# Designing an antibody Fv against TusB

The target is TusB from Endozoicomonadaceae bacterium Pac_P3-11-1, and the sequence used here may be one domain of the protein. The binder is an antibody Fv, made of a VH and a VL chain.

Target sequence: MNTLHIVNKPGSPLALCQRAILPDDGILFIEDGVYCIKENLDDMKNLTQEQSIYCLKTDCQARGIVTIHPHISVIDYDIFVTLSCQYDQVISWF

Starting design: VH: QVQLQESGPGLVAPSQSLSITCTVSGFSLIVYGMNWVRQPPGKGLEWLGMIQVEGDTTYNSALKSRLSISKDNSKSQVFLKMNSLHTDDTARYYCARPASFGIKYWGQGTTVTVSS VL: DIVLTQSPASLSASVGETVTITCRASGNVDDGLAWYQQKQGKSPQLLVYYVDDLQDGVPSRFSGSGSGTQYSLKINSLQPDDFGSYYCQHSYWLTTFGGGTKLEIK

Here is the predicted structure of the unmutated complex.
Amino acid sequence: MNTLHIVNKPGSPLALCQRAILPDDGILFIEDGVYCIKENLDDMKNLTQEQSIYCLKTDCQARGIVTIHPHISVIDYDIFVTLSCQYDQVISWF
Amino acid sequence: QVQLQESGPGLVAPSQSLSITCTVSGFSLIVYGMNWVRQPPGKGLEWLGMIQVEGDTTYNSALKSRLSISKDNSKSQVFLKMNSLHTDDTARYYCARPASFGIKYWGQGTTVTVSS
Amino acid sequence: DIVLTQSPASLSASVGETVTITCRASGNVDDGLAWYQQKQGKSPQLLVYYVDDLQDGVPSRFSGSGSGTQYSLKINSLQPDDFGSYYCQHSYWLTTFGGGTKLEIK
């Protein structure tokens, strides 16, 4: 069973997500959560090797985040919908 | 089980184009992107580029004008094309899937020799 | 683009010795630094990611360290299976590899 975790801001939402996230899960950063991929590198260390990491393109553009680690997938909303169908469940950490 | 397998032409003449196919199993290209890396004989690793899940590509700046990466999600295949080959393009070519800010899963690689 | 300079380019050592391989970056890599082992005729294998996190199944005698522009891979108590080539990689921005360090049995 694979879960897509959605994180919308740094801090508690990310920390709680990291405690629950399993191998073969995905994590998608939206809204202020996109700051996690640029400004909170230590928070990213708790992710395992098996997890896919995504961020929402419009939220990155709105916040001026243009330089993103190549292993993080910058996706649009229609790919987000497709991903939600590929995972068994979706959990939001807001 | 995650598996990656490269298939290429073996021998190609200079000035021609190189096409390599990476076939994957044990995961979906809808969920994961893919990297291409090459290694000339007796030399180090050189990152070539990557394709993201939505199809966006990023390339090594020195090679960008000659490279094209594409994929077919339904066939579980990623494609590398390199134009205007030189003998210096002789190398072992790998496809590789990233994990946790590293590249964990590598194919066995396929050797391409560029020679007359 | 960031350039990664590894030293030494080659190194001879005996089983049981401790060795250190260094990787210097031309700019800050923001701890997006990985290490790979490649045995002759084989594909590279990830050893360390994010400077000092060991990939699952990697022996604890391997350790990474560093920050900013200076990074190291240390291998304690070398085993016969540790000989081969080692590469650092800047994995945070564009994926760039260091030139490699060949570790040979003395």
């Amino acid at each position: 069973m694979n879960t897509l975790h959605i994180v919308n801001k740094p801090g508690s939402p990310l920390a709680l997500c990291q405690r629950a996230i399993l191998p073969d899960d995905g994590i998608l950063f939206i809204e202020d959560g996109v700051y996690c991929i640029k400004e909170n590198l230590d928070d990213m260390k708790n992710l395992t090797q098996e997890q896919s990491i995504y961020c929402l393109k419009t939220d990155c553009q709105a916040r001026g985040i243009v330089t993103i680690h190549p292993h993080i997938s910058v996706i649009d909303y229609d790919i987000f919908v497709t991903l939600s169908c590929q995972y068994d469940q979706v959990i939001s950490w807001f | 089980q995650v598996q990656l397998q490269e298939s290429g032409p073996g021998l190609v003449a200079p000035s021609q184009s190189l096409s390599i196919t990476c076939t994957v199993s044990g995961f979906s290209l809808i969920v994961y992107g893919m990297n291409w890396v090459r290694q000339p004989p007796g030399k180090g690793l050189e990152w070539l580029g990557m394709i993201q899940v939505e199809g966006d590509t990023t390339y090594n700046s020195a090679l960008k004008s000659r490279l094209s990466i594409s994929k077919d999600n339904s066939k579980s295949q990623v494609f590398l094309k390199m134009n205007s080959l030189h003998t210096d393009d002789t190398a072992r070519y790998y496809c590789a899937r990233p994990a946790s800010f590293g590249i964990k899963y590598w194919g066995q690689g396929t050797t391409v020799t560029v020679s007359s | 683009d960031i350039v990664l300079t590894q030293s030494p380019a080659s190194l001879s050592a005996s089983v049981g010795e401790t060795v250190t391989i260094t990787c210097r970056a031309s700019g800050n890599v923001d701890d997006g630094l990985a290490w790979y082992q490649q045995k002759q005729g084989k594909s590279p294998q990830l050893l360390v990611y994010y400077v000092d996190d060991l990939q699952d199944g990697v022996p604890s005698r391997f350790s990474g360290s560093g920050s900013g522009t200076q990074y190291s891979l240390k291998i304690n108590s070398l085993q016969p299976d540790d000989f081969g080539s080692y590469y650092c990689q800047h994995s945070y921005w564009l994926t760039t590899f260091g030139g490699g360090t060949k570790l040979e049995i003395k």

The site spans helices, strands and loops. It includes a stretch from L41 to Y54, a loop and strand from T67 to I75, and a helical face around T82 and Q86. Numbering runs sequentially along each chain, without an antibody numbering scheme. Binder residues always carry VH or VL, and untagged residues belong to the target.

Every structure here is modeled, and every verdict on binding is a prediction drawn from the modeled interface, not a measurement. Each mutant is made from the best design so far, called the reference, and compared with it.

1. VH I103K is strongly disfavored by the calculation. The original isoleucine in CDR-H3 has no lasting contact with TusB, yet with lysine the Fv cannot be placed reliably on the target. One possibility is that the isoleucine supports the loop from within, where a charge would be hard to accommodate. The starting design remains the reference.

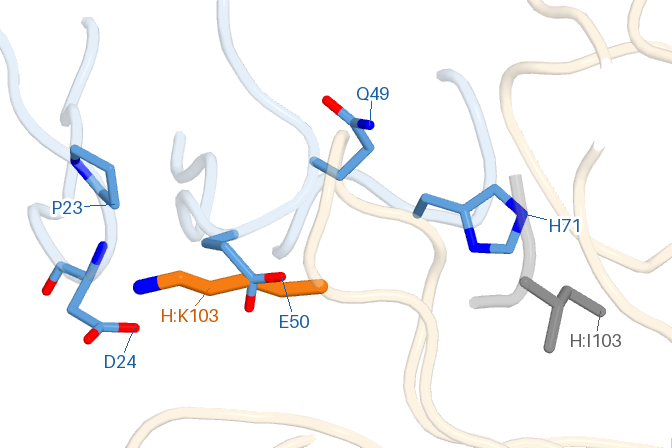
VH I103K laid onto the reference pose near P23, D24, Q49, E50 and H71, with the old side chain gray, the new one orange and target residues blue. Here and below, any dashes link polar atoms that lie close in one sampled model; a bond that most other predictions lack is treated as absent in the text.

2. VH I30V makes no real difference to the calculation. In CDR-H1, isoleucine rests against Q86, while the shorter valine meets both T82 and Q86. Contacts elsewhere come and go, including a lost hydrogen bond from VH Q52 to S73. Either branched side chain seems to suit this helix, and the mutation is not kept.

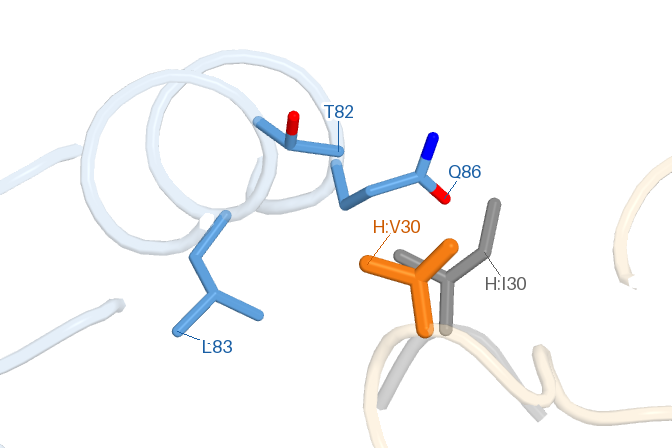
VH I30V beside T82, L83 and Q86.

3. The calculation is indifferent to VL L54F. Neither leucine nor phenylalanine at this CDR-L2 position holds a contact with TusB, so the ring apparently has nothing to add. Leucine stays.

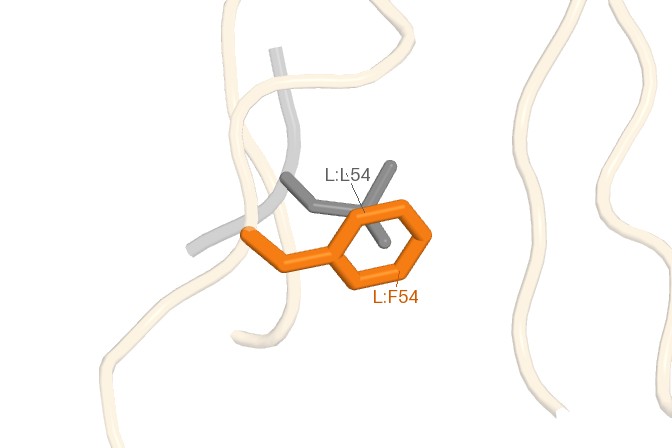
VL L54F, with no target residue close enough to be drawn.

4. VH G102Q is favored by the calculation and becomes the reference. The CDR-H3 glycine only grazes H71, and glutamine only grazes Q49, so direct contact explains little. The surroundings shift: VH I30 gains packing with T82, VH V31 with Q86 and VH M50 with H71, while VH V31 and VH Y32 lose hydrogen bonds to S52 and E50. Replacing a flexible glycine may steady the loop and change how the Fv sits.

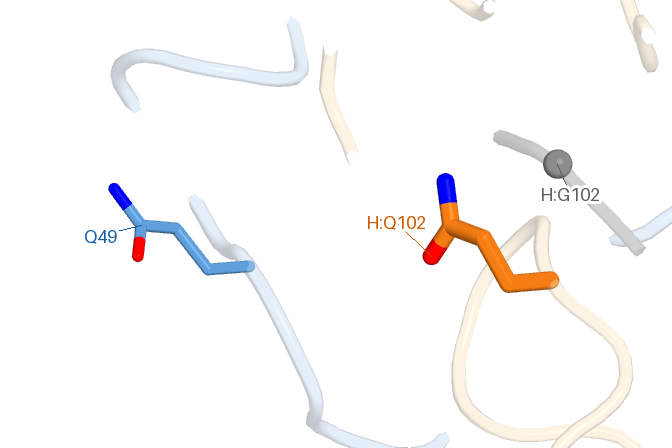
VH G102Q next to Q49.

5. With VH G33I, the mutant is favored and takes over as the reference. Glycine offers TusB no steady contact at this CDR-H1 position, whereas isoleucine lies against H71. Nearby, VH Q52 gains a hydrogen bond to the I72 backbone and packs against S73, although VL T95 loses its hydrogen bond to H71. The likely benefit is that a nonpolar side chain fills empty space beside the histidine ring.

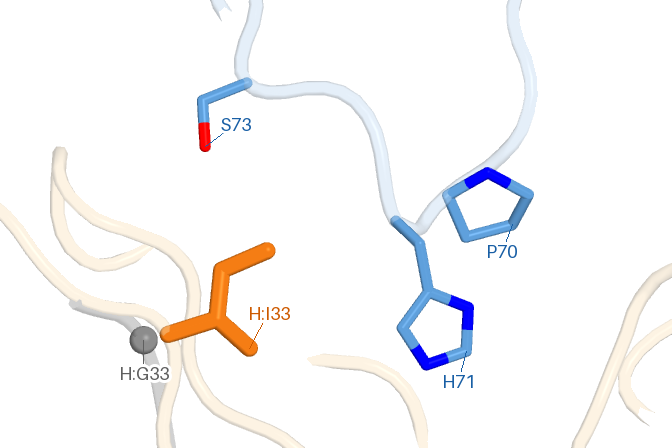
VH G33I with P70, H71 and S73.

6. VL L94G is disfavored, so leucine stays in CDR-L3. Neither residue has a persistent target contact, and the losses appear in the other chain, including VH Q52 packing with S73 and a hydrogen bond from VH Y105 to D24. Glycine may loosen a loop that helps position its neighbors, but the contacts give no direct explanation.

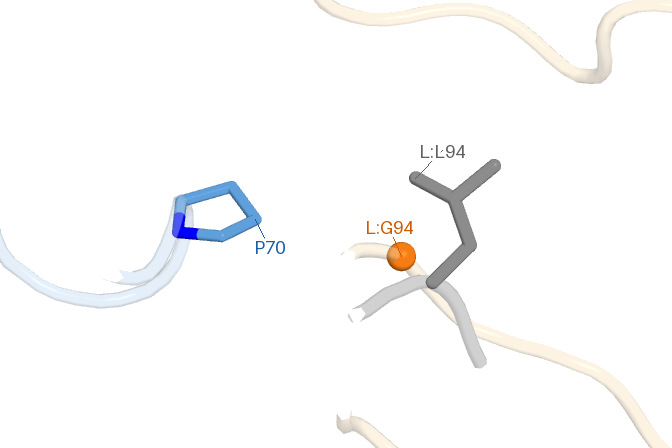
VL L94G near P70.

7. VH A99L comes out level with the reference and is set aside. Alanine in CDR-H3 touches E50, and leucine extends this to D24 and Q51. These partners are charged or polar, which may be why more hydrocarbon against them brings no predicted gain.

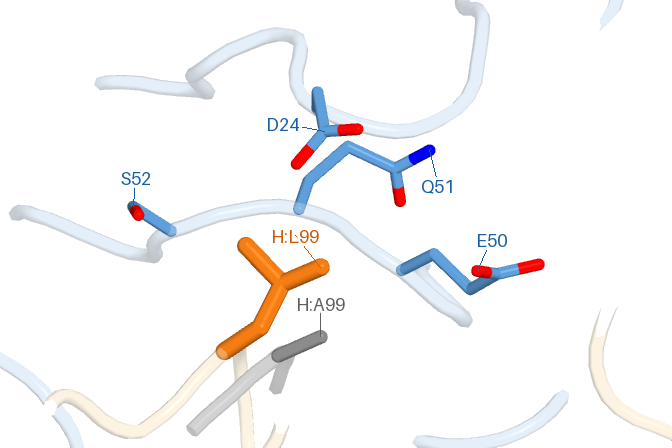
VH A99L among D24, E50, Q51 and S52.

8. The calculation neither favors nor disfavors VH V31Q. Both CDR-H1 residues pack against L83, Q86 and Y87 and use their backbone to hydrogen-bond with Y54. Glutamine adds a hydrogen bond to the Q86 backbone, but VH E54 loses contacts with I75 and D76. The changes may cancel, and the reference keeps valine.

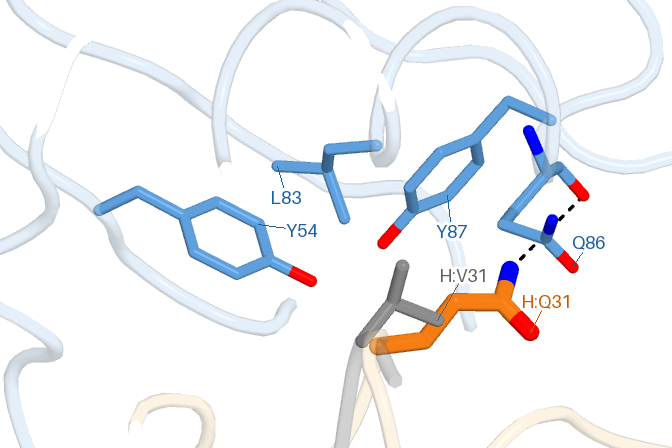
VH V31Q with Y54, L83, Q86 and Y87.

9. VH F101W is heavily disfavored by the calculation and is dropped. The CDR-H3 phenylalanine sits in a pocket lined by L41, I53, H69, H71 and I72. Tryptophan keeps most of these partners but loses H71, and VH V31 and VH Q52 lose packing with L83 and S73. The larger double ring probably fits poorly enough to disturb the surrounding interface.

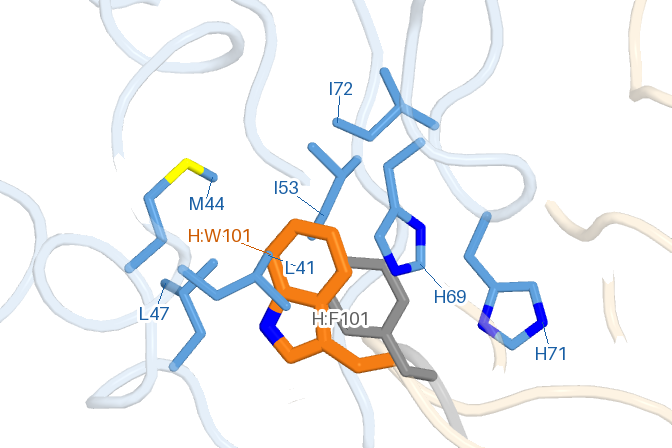
VH F101W among L41, M44, I53, H69, H71 and I72.

10. The calculation disfavors VH R97T. In the reference, this arginine at the base of CDR-H3 forms a salt bridge with D24, while threonine makes no steady target contact. Being short and neutral, it can supply neither the reach nor the charge, which plausibly accounts for the result. Arginine is retained.

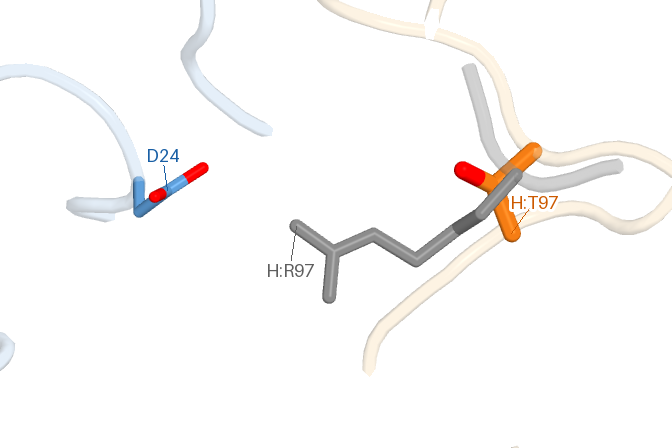
VH R97T near D24.

11. The pair VH V53A/VL D30E is strongly disfavored, and neither mutation is kept. In CDR-H2, valine packs against S73, whereas alanine merely brushes that strand and I79. In CDR-L1, aspartate lies against N40 and L41, hydrogen-bonds to the L41 backbone and pairs backbone to backbone with D42. Glutamate holds none of these contacts despite having the same charge. A new salt bridge from VL D31 to K45 does not compensate. Both positions lose close contact, so the penalty cannot be assigned to either alone.

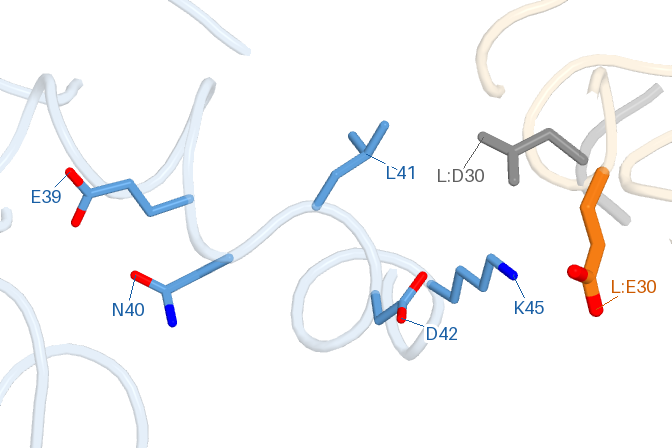
VL D30E beside E39, N40, L41, D42 and K45.

12. VL Y50R is disfavored by the calculation, leaving the reference unchanged. The CDR-L2 tyrosine packs against K45 and Q49, and its backbone hydrogen-bonds to K45. Arginine still meets K45 and bonds to its backbone, but loses Q49. A broad, neutral ring probably suits this surface better than a positive charge placed beside a lysine.

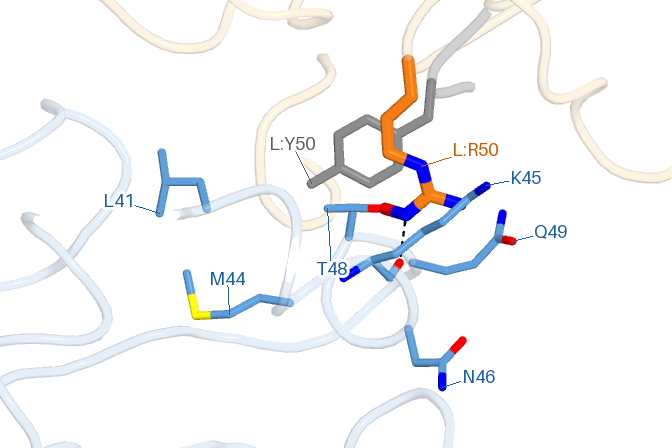
VL Y50R with L41, M44, K45, T48 and Q49.

13. Together, VH I30V/VH P98Q are favored, and both enter the reference. Valine in CDR-H1 touches T82 and Q86, where isoleucine now touches only T82. In CDR-H3, proline has no lasting target contact, while glutamine packs against H71. VL W93 also gains a backbone hydrogen bond to H69. The new H71 contact is an appealing explanation because VH I30V alone was neutral, but that was in a different background, so the credit stays with the pair.

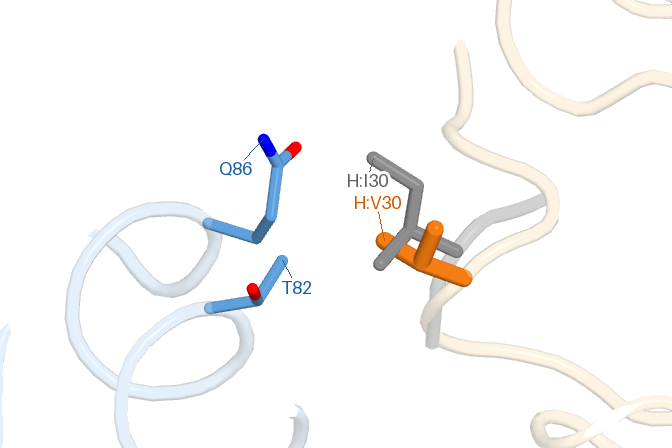
VH I30V against T82 and Q86.

14. VH K104S is disfavored and is not carried forward. The CDR-H3 lysine forms a salt bridge with E50, and serine has no steady contact at all. The neighboring VH Y105 also loses its hydrogen bond to D24. As with VH R97, this acidic patch appears to reward a long, positively charged side chain.

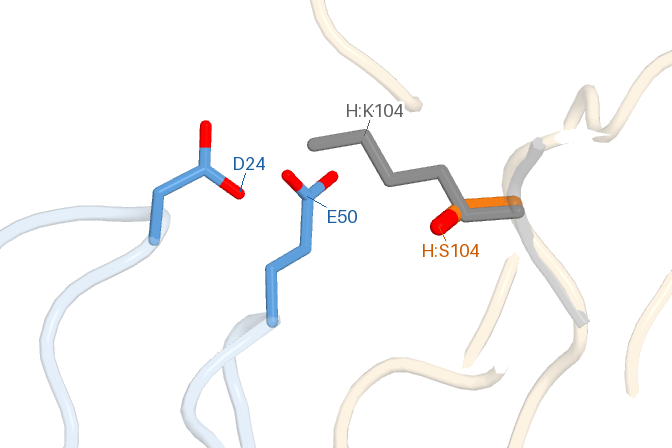
VH K104S near D24 and E50.

15. VH V31Q, made on the current reference, is favored by the calculation and is adopted. Glutamine preserves valine's packing with L83, Q86 and Y87 and its backbone hydrogen bond to Y54. It adds a backbone hydrogen bond to S52, while VL W93 loses its bond to H69. The same mutation was neutral before VH I30V/VH P98Q, which suggests that its value depends on how the nearby loops sit.

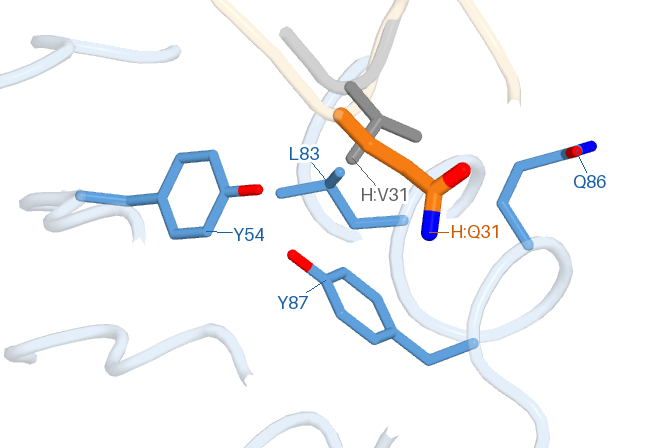
VH V31Q surrounded by Y54, L83, Q86 and Y87.

16. VL T95R leaves the prediction essentially unchanged. In the current reference, this CDR-L3 threonine hydrogen-bonds to H71, which arginine only skims. VL L94 picks up a backbone hydrogen bond to H71, possibly offsetting that loss and some reduced packing by VH Q98 and VH F101. Threonine stays.

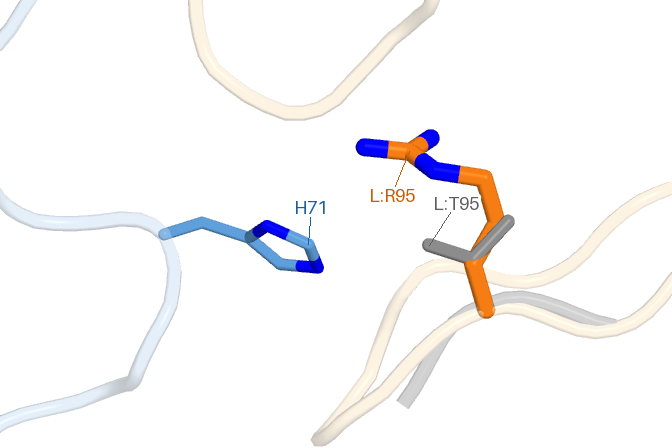
VL T95R beside H71.

17. For VL D52N, the calculation shows no clear preference. The CDR-L2 aspartate's salt bridge with K45 becomes a hydrogen bond from asparagine. A neutral polar partner therefore seems sufficient for this lysine, though the reference keeps aspartate.

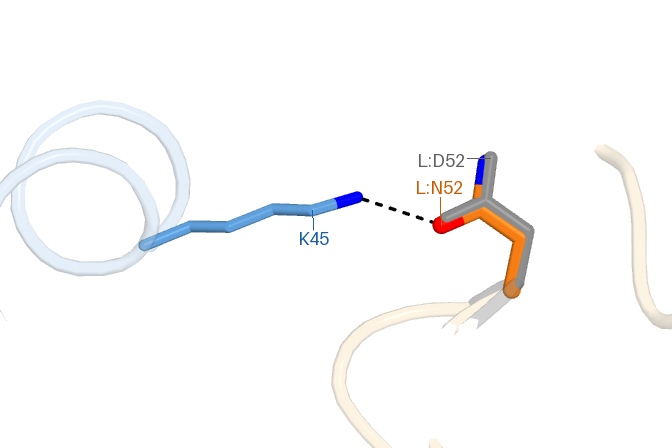
VL D52N next to K45.

18. VH Q31M is on a par with the reference and is not adopted. Methionine keeps the packing with L83, Q86 and Y87 and the backbone hydrogen bond to Y54, but loses the one to S52. Neither that bond nor glutamine's amide seems essential, so a long, flexible side chain may be what this position rewards in this background.

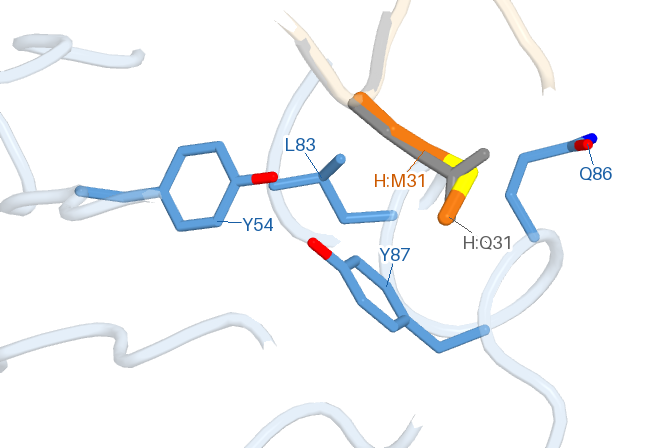
VH Q31M with Y54, L83, Q86 and Y87.

The best design overall is mutant 15, which carries VH I30V/V31Q/G33I/P98Q/G102Q and an unchanged VL. The calculation strongly favors it over the starting design, and its interface is predicted with confidence.

Final design: VH: QVQLQESGPGLVAPSQSLSITCTVSGFSLVQYIMNWVRQPPGKGLEWLGMIQVEGDTTYNSALKSRLSISKDNSKSQVFLKMNSLHTDDTARYYCARQASFQIKYWGQGTTVTVSS VL: DIVLTQSPASLSASVGETVTITCRASGNVDDGLAWYQQKQGKSPQLLVYYVDDLQDGVPSRFSGSGSGTQYSLKINSLQPDDFGSYYCQHSYWLTTFGGGTKLEIK

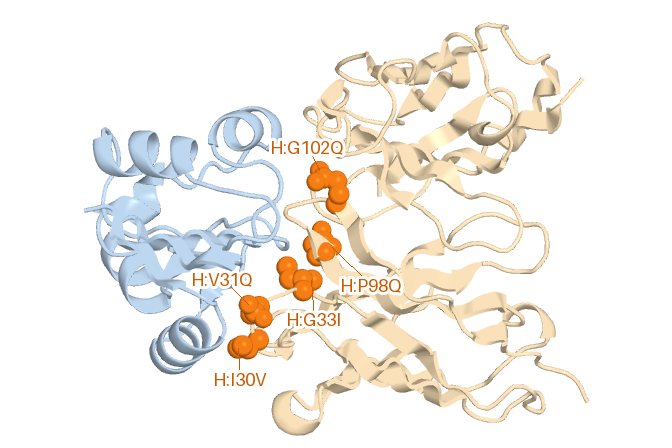
The final complex, with TusB pale blue, the Fv pale orange and side chains that differ from the start as orange spheres.

So what does TusB want from a binder? At the center, the predictions favor phenylalanine at VH 101, in the pocket formed by L41, M44, I53, H69, H71 and I72. They also favor side chains that meet H71: isoleucine at VH 33 and, as part of a pair, glutamine at VH 98, which ends up both packing and hydrogen-bonding there. Glutamine is preferred to glycine at VH 102, apparently indirectly. VH Q52 and VL S91, Y92 and W93 also engage the stretch from T67 to S73, though they were never varied.

Around this center, the predictions favor long positive side chains at VH 97 and VH 104 for D24 and E50, and tyrosine at VL 50 for K45 and Q49. VL 52 can be either aspartate or asparagine. The helix from T82 to Y87 accepts valine or isoleucine at VH 30 and, in the final background, glutamine or methionine at VH 31.

The predictions argue against enlarging VH F101 to tryptophan, removing either positive charge from the acidic patch, placing arginine at VL 50, or combining VH V53A with VL D30E. They also favor keeping VH I103 and VL L94, which hold no steady contact with TusB but may shape the loops that do.